The target is a bacterial acylphosphatase, with the sequence MIRKHVIVQGHVQGVGFRYYTRGKAERWGLTGYVHNLPDGSVEVEIEGEQAAVARMLAWLQTGPSSAVVAQTRVKDVPVTGESRFSVIH

The starting nanobody, numbered sequentially along its chain, is QVQLVETGGGSVQAGDSLTLSCAASERIDSILSIGWYRQVPGKEREPVAALIILYDSANYADSVEGRFTISRDNAKNTMYLRMSSLKPEDTAVYYCAAKYRPNRGTPYLYWGQGTQVTVSS

Predicted starting complex, target first:
Amino acid sequence: MIRKHVIVQGHVQGVGFRYYTRGKAERWGLTGYVHNLPDGSVEVEIEGEQAAVARMLAWLQTGPSSAVVAQTRVKDVPVTGESRFSVIH
Amino acid sequence: QVQLVETGGGSVQAGDSLTLSCAASERIDSILSIGWYRQVPGKEREPVAALIILYDSANYADSVEGRFTISRDNAKNTMYLRMSSLKPEDTAVYYCAAKYRPNRGTPYLYWGQGTQVTVSS
């Protein structure tokens, strides 16, 4: 029902971040994608029920235990109707 | 499908500048992001620069920050990579890439054919 675009900054690449994010999205019924950016940050879009999206946003503040999340940047974006959550390489 | 055509590659000397162009078949402002990757033979492609359309902001690998500038011209449907202070380590095939969402689908990276940049000492 809602969709968010998120940039996750910190020590967040090379620590399994994209795969843990997909796992959480699948577990919580979210669709979207996750993608590494050139500067070492991670780009995430998540779409779903408002409560599930809020749960993922909270998790993205910390990420997996091997990650160090310094900050996140969040913006509302239009829903797309995606049927799955994908890791974009 | 987005089609991407790179131009502007060539051979230059260390310290020179070179500008790459990437013409897109879709409007730049309707694409999620456009960027440049490079590949040295025997290594994986690495991201160099991206322009995130949502924020109209550039994102650079540490190895090129301060030397390379990504920009766009929406009227010409073209993105540019201006490369200055070139080093032999910048020698690679440079690929333009676009992250585009087809009709209600998962975003997908579309690739150009690549253009060679060679920097001699």

All structures and binding outcomes described here are computed predictions, not experimental measurements.

The first variant, K99G, scores far below the starting sequence. K99, in CDR3, lies against target Y33 and H35, hydrogen bonds to H35 and forms a salt bridge with target E43. Glycine offers neither the long aliphatic chain nor the charged amine, which probably explains why no reliable complex is predicted.

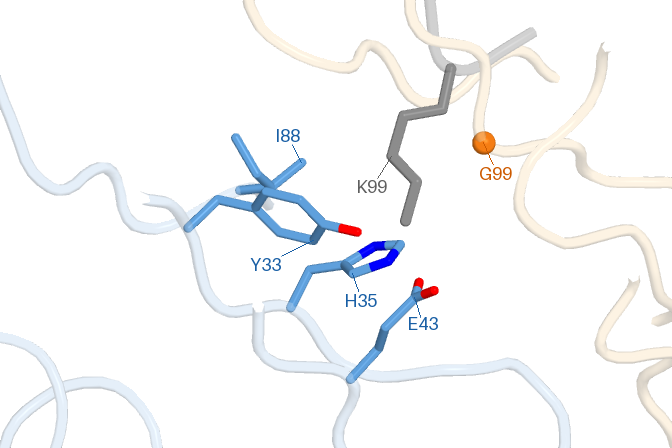
K99G is shown with target Y33, H35 and E43, with the old side chain in gray, the new in orange and target residues in blue. Here and below, any dashes link polar atoms that lie close in one sampled model; only those that persist from model to model count as bonds in the text.

The CDR3 mutation T106R scores about level with the parent sequence and is not retained. Threonine only grazes target E82, R84 and S86, whereas arginine rests against S86 and hydrogen bonds to it. The cost of ordering a flexible side chain may cancel that gain.

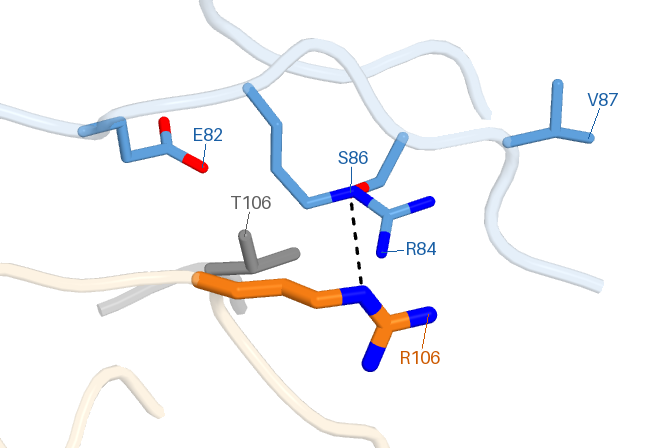
T106R is shown beside target E82, R84 and S86.

Combining L54I and Y55R in CDR2 with K99Y is strongly disfavored by the calculation. In the parent sequence, L54 contacts target H5, K75 and V77, while Y55 covers target H5, I7, R73 and K75 and hydrogen bonds to H5. The variant cannot be placed with confidence. Arginine may be repelled by the basic residues, and tyrosine cannot replace the K99 salt bridge, but these effects are not separated.

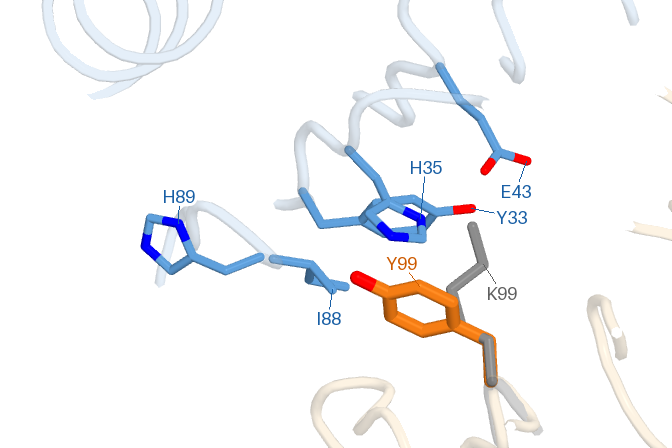
K99Y is overlaid on the earlier design's pose, near target Y33, H35 and E43.

N59I in CDR2 together with T106E scores above the parent sequence and replaces it. Position 59 trades its hydrogen bonds to target D39 for packing across L37, P38 and D39, while E106 makes no stable contact. Nearby, binder P107 leaves target Y33 and I88, and binder Y108 gains packing against Y33 and E82 and a hydrogen bond to E82. Either the new nonpolar contact or the shift in CDR3 could account for the gain.

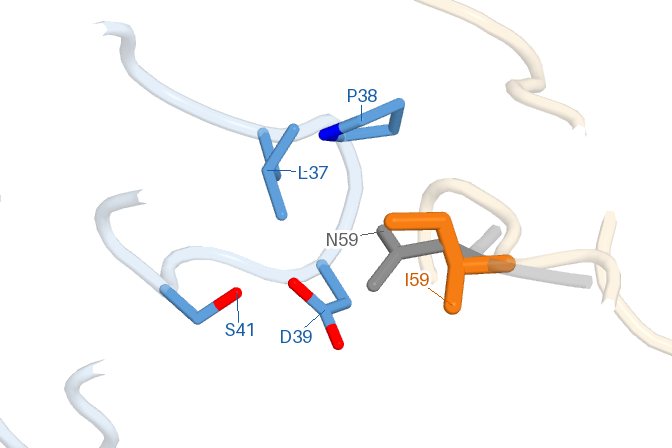
N59I is shown with target L37, P38 and D39.

The pair L54Y and K99E is expected to hurt binding severely, and yields no dependable complex. Glutamate would bring a negative charge up to target E43, the former partner of the lysine. Repulsion is a plausible cause, although the larger residue at 54 may contribute.

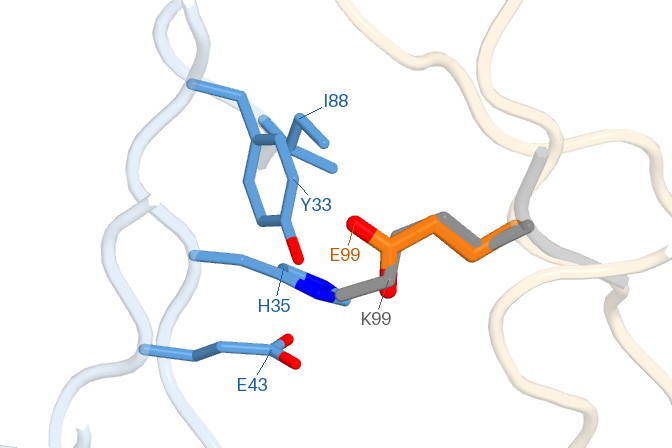
K99E is laid onto the earlier design's pose, beside target Y33, H35 and E43.

A variant carrying L32H, I52R and K99Q is far inferior by the score. Binder L32 in CDR1 only brushes target Y33 and E45, as I52 in CDR2 does L37 and E43, and the replacements cannot be located reliably. Glutamine can hydrogen bond but has no charge to pair with E43, and arginine at 52 evidently does not rescue this combination.

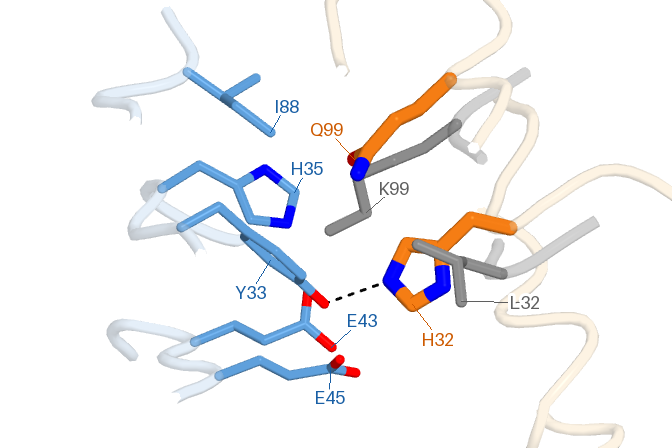
K99Q and L32H are shown with target Y33, H35, E43 and E45.

Three CDR3 mutations, K99S, G105Y and E106N, together score far below the parent sequence, and no clear binding mode emerges. Neither G105 nor E106 has a stable target contact to lose, so suspicion falls on serine, which is short and uncharged. Replacing the glycine could also distort the loop.

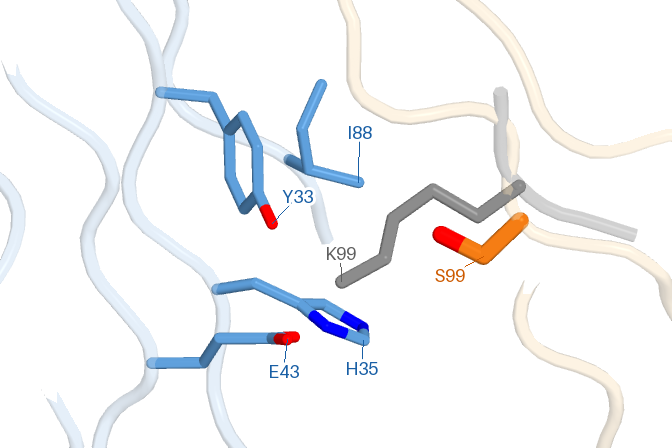
K99S is shown near target Y33, H35 and E43.

The calculation strongly disfavors A50T, I59S and L109I in combination. Binder A50 in CDR2 sits against target P38, I59 spans L37 to D39, and L109 in CDR3 touches I88. Branching at 50 and 109 may disturb close packing, and serine offers less surface at 59, but the predicted complex is too uncertain to tell. Retaining K99 is evidently not sufficient.

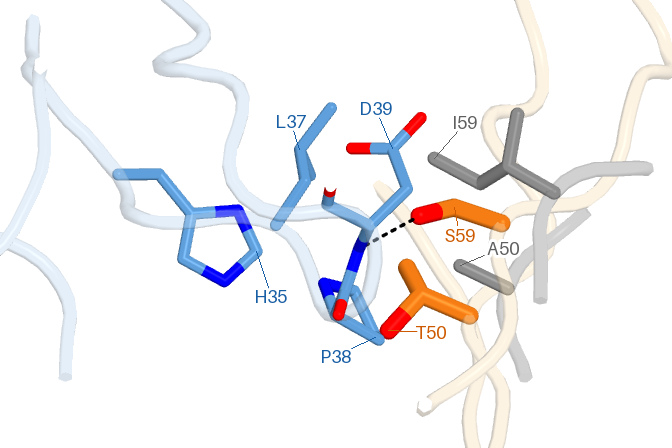
I59S and A50T are shown with target L37, P38 and D39.

K99T with R101E scores below the parent sequence. These CDR3 mutations remove two salt bridges, from K99 to target E43 and from R101 to target E45. The nanobody is modelled in a different orientation, where T99 contacts target Q13 and hydrogen bonds to its backbone, and E101 just reaches the same residue. The move suggests that the paired charges help to set the original orientation.

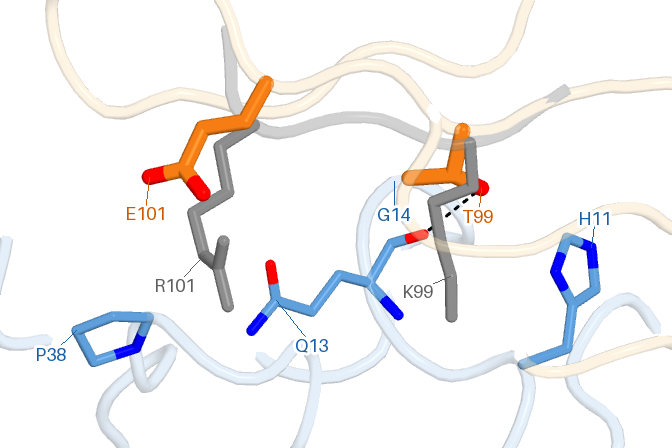
K99T and R101E are shown near target H11, Q13 and G14, with the old binder laid onto the new pose.

The combination of I31L, Y55W and the reversion I59N is favored by the calculation and becomes the parent sequence. The preceding design's Y55 touches target H5, R73 and K75, while W55 also reaches I7 and V74 and hydrogen bonds to H5. The larger indole seems well suited to this strand surface. N59 recovers its hydrogen bond to the D39 backbone, and L31 in CDR1 makes no stable contact. Elsewhere, the binder's L54 backbone gains a hydrogen bond to target K75, and P107 returns to target Y33 as Y108 leaves Y33 and E82. No single mutation can be credited.

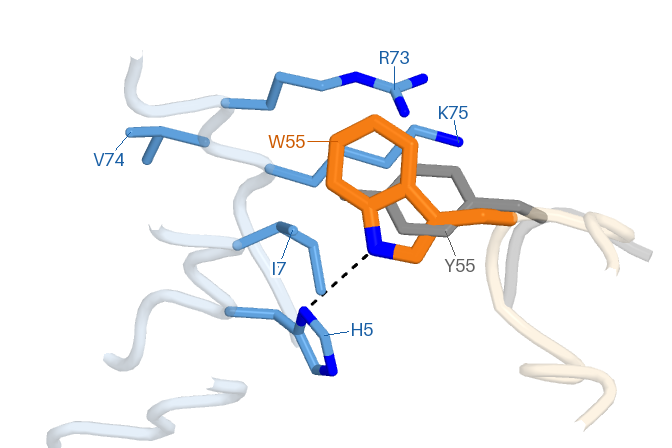
Y55W is shown with target H5, I7, R73, V74 and K75.

I52V leaves the score essentially unchanged, and isoleucine stays. Both side chains rest against target L37, so the extra carbon appears to add little.

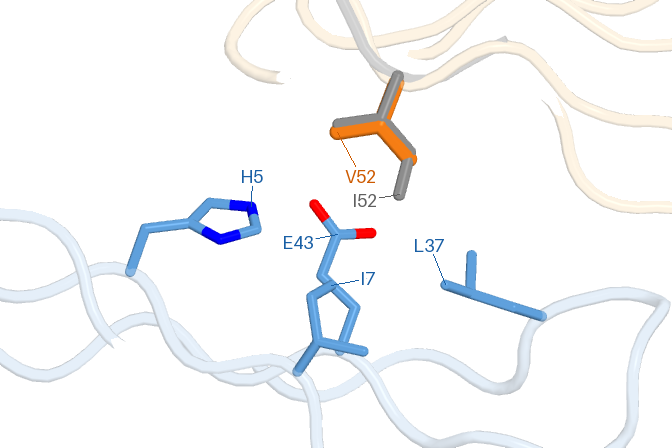
I52V is shown near target L37 and E43.

Together, L54H, K99R and P107L are far inferior by the score. R99 keeps the salt bridge to target E43 but loses the hydrogen bond to H35 and the packing against Y33, and L107 likewise loses Y33. H54 gives up packing against target K75 and hydrogen bonds to E45, which loses its salt bridge with binder R101. New contacts from binder L32 and N59 do not compensate. Charge alone may be insufficient at 99, although the accompanying mutations leave this open.

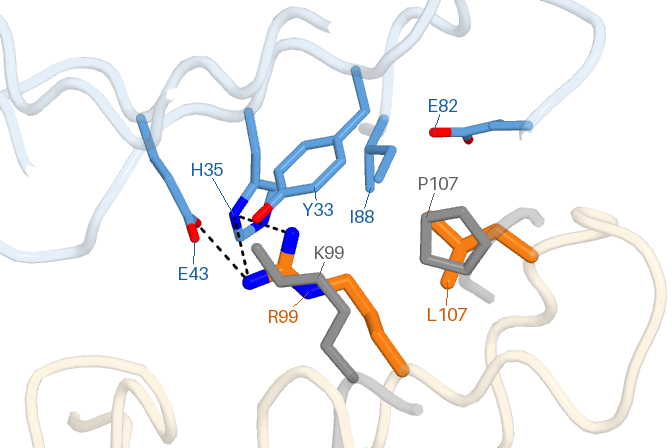
K99R and P107L are shown with target Y33, H35, E43 and I88.

A variant with W55L, N59L and K99N scores far below the parent sequence and has no trustworthy placement. Leucine lacks both the broad ring that covers target H5 and its neighbors and the amide that bonds to the D39 backbone, while asparagine cannot form the E43 salt bridge. Three parts of the interface probably suffer at once.

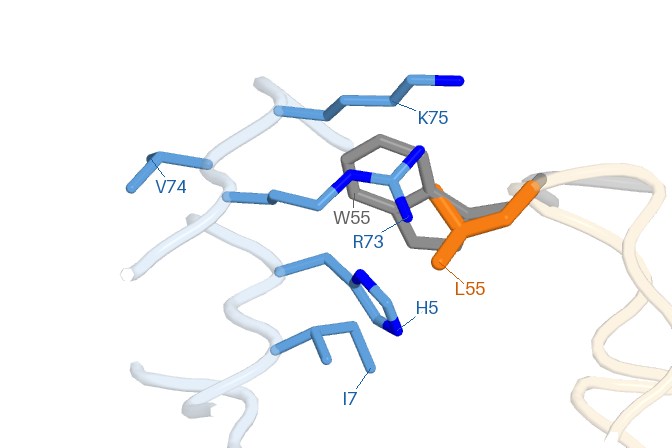
W55L is shown with target H5, I7, R73 and K75.

L54Y alone is expected to hurt binding. Tyrosine preserves the contacts with target H5 and V77 and the backbone hydrogen bond to K75, but no longer packs against K75. Binder N59 gains a hydrogen bond to target D39 without offsetting the loss. Leucine seems to fit beside the aliphatic part of K75 better than a flat ring does.

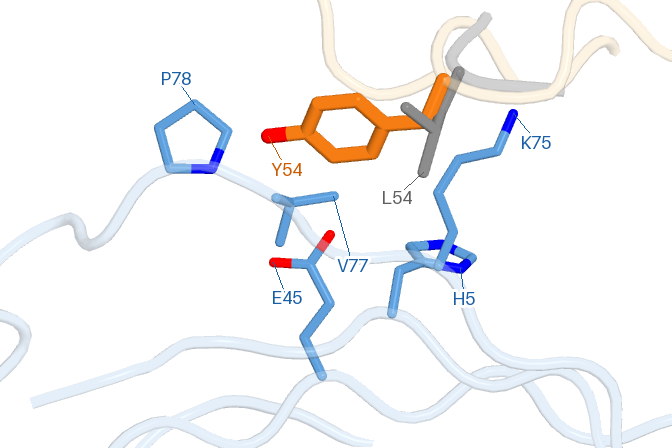
L54Y is shown beside target H5, K75 and V77.

L32Y, I52F and K99I are, as a set, heavily disfavored by the calculation, and no credible complex results. The rings may crowd target Y33 and L37, which L32 and I52 respectively adjoin. Isoleucine at 99 offers nonpolar surface but no polar partner for target H35 or E43.

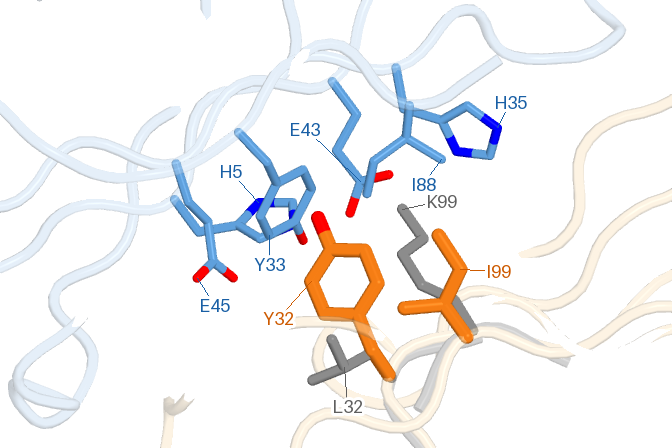
K99I and L32Y are overlaid on the earlier design's pose, near target Y33, H35, E43 and E45.

The single mutation L32I is superior by the score and is carried forward. Where leucine only skims target Y33, isoleucine packs against it, perhaps because branching nearer the backbone presents nonpolar surface to the ring more effectively. Hydrogen bonds also appear from binder framework Y37 to target H35, from N59 to target D39 and from Y108 to target R3, while binder P107 leaves Y33. Part of the benefit may therefore come from a small resettling of the interface.

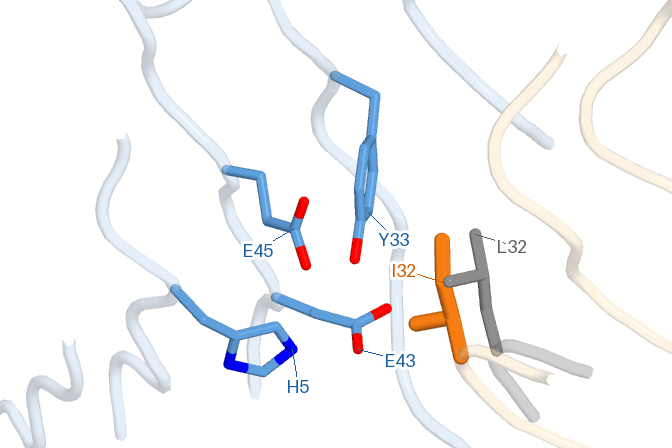
L32I is shown with target Y33, E43 and E45.

On this new parent sequence, L54Y scores far below the leucine version. Packing against target K75 is again lost, and so are the bond from binder Y37 to H35 and the contacts of binder Y108 with R3 and Y33. A new salt bridge from binder E106 to target R84 and the return of P107 to Y33 do not make up for this. The distant losses may explain why the penalty is larger here.

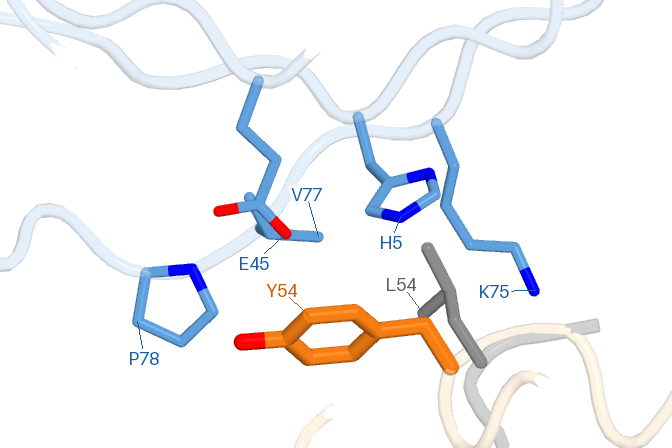
L54Y is shown with target H5, K75, V77 and P78.

N59K combined with K99Y is expected to hurt binding greatly, and the model settles on no reliable arrangement. Lysine at 59 might in principle pair with target D39, but it replaces a short amide that bonds to both the backbone and side chain of that residue. Tyrosine at 99 again removes the charge that pairs with target E43, so the effect of N59K itself is unknown.

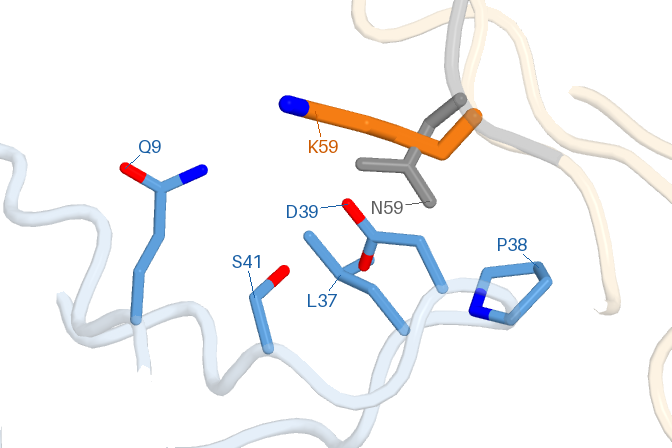
N59K is shown near target L37, P38 and D39.

L54W with Y108N is far inferior by the score. W54 keeps target H5 and V77, reaches P78 and hydrogen bonds to E45, but loses both the packing and the backbone bond to K75. Y108 hydrogen bonds to target R3 and E82 and lies across Y33, E82, S86 and I88, whereas N108 holds no lasting contact. Both losses plausibly matter, and new contacts from binder E106 to target R84 and S86 do not recover them.

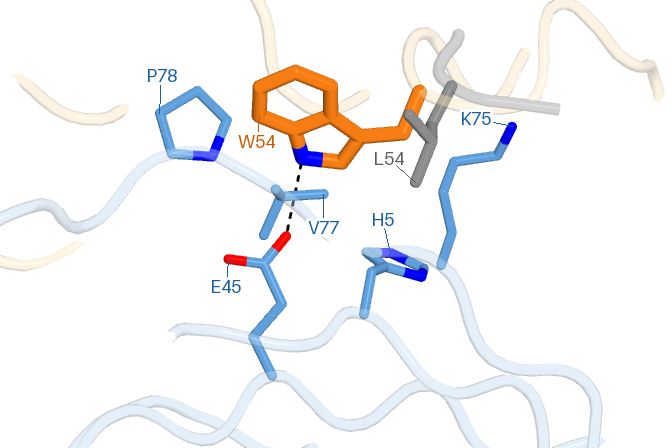
L54W is shown with target H5, E45, K75, V77 and P78.

The best design carries I31L, L32I, Y55W and T106E, scores far above the starting nanobody and has a confidently predicted interface. Its sequence is QVQLVETGGGSVQAGDSLTLSCAASERIDSLISIGWYRQVPGKEREPVAALIILWDSANYADSVEGRFTISRDNAKNTMYLRMSSLKPEDTAVYYCAAKYRPNRGEPYLYWGQGTQVTVSS

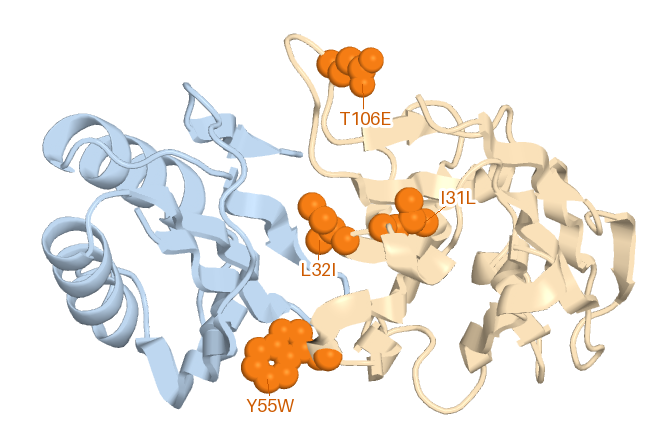
The final complex is shown with the target in pale blue, the binder in pale orange and the side chains that differ from the start as orange spheres.

Against this target, the predictions most consistently favor lysine at binder position 99, where one side chain packs against target Y33, hydrogen bonds to H35 and pairs with E43. Every variant lacking it scores lower, although only glycine is tested alone. Binder R101 supplies a second positive charge, opposite target E45. In CDR2, the favored design has leucine at 54 against target H5, K75 and V77, a large aromatic hydrogen bond donor at 55 over H5, I7 and R73 to K75, and asparagine at 59 for D39, though isoleucine there also occurs in an improved variant. Isoleucine is preferred to leucine at 32 beside target Y33, and either isoleucine or valine serves at 52 against L37. Binder P47 and A50 meet target P38, binder Y37 bonds to H35, and Y108 and L109 cover the surface around target I88, with the tyrosine also bonding to R3 and E82.

The predictions disfavor removing or reversing the charge at 99 and placing an aromatic ring at 54. With less certainty, since the evidence comes from combined mutations, they also disfavor smaller side chains at 55 and 108. Added polar contacts from position 106 bring no evident predicted benefit and do not make up for losses at these main sites.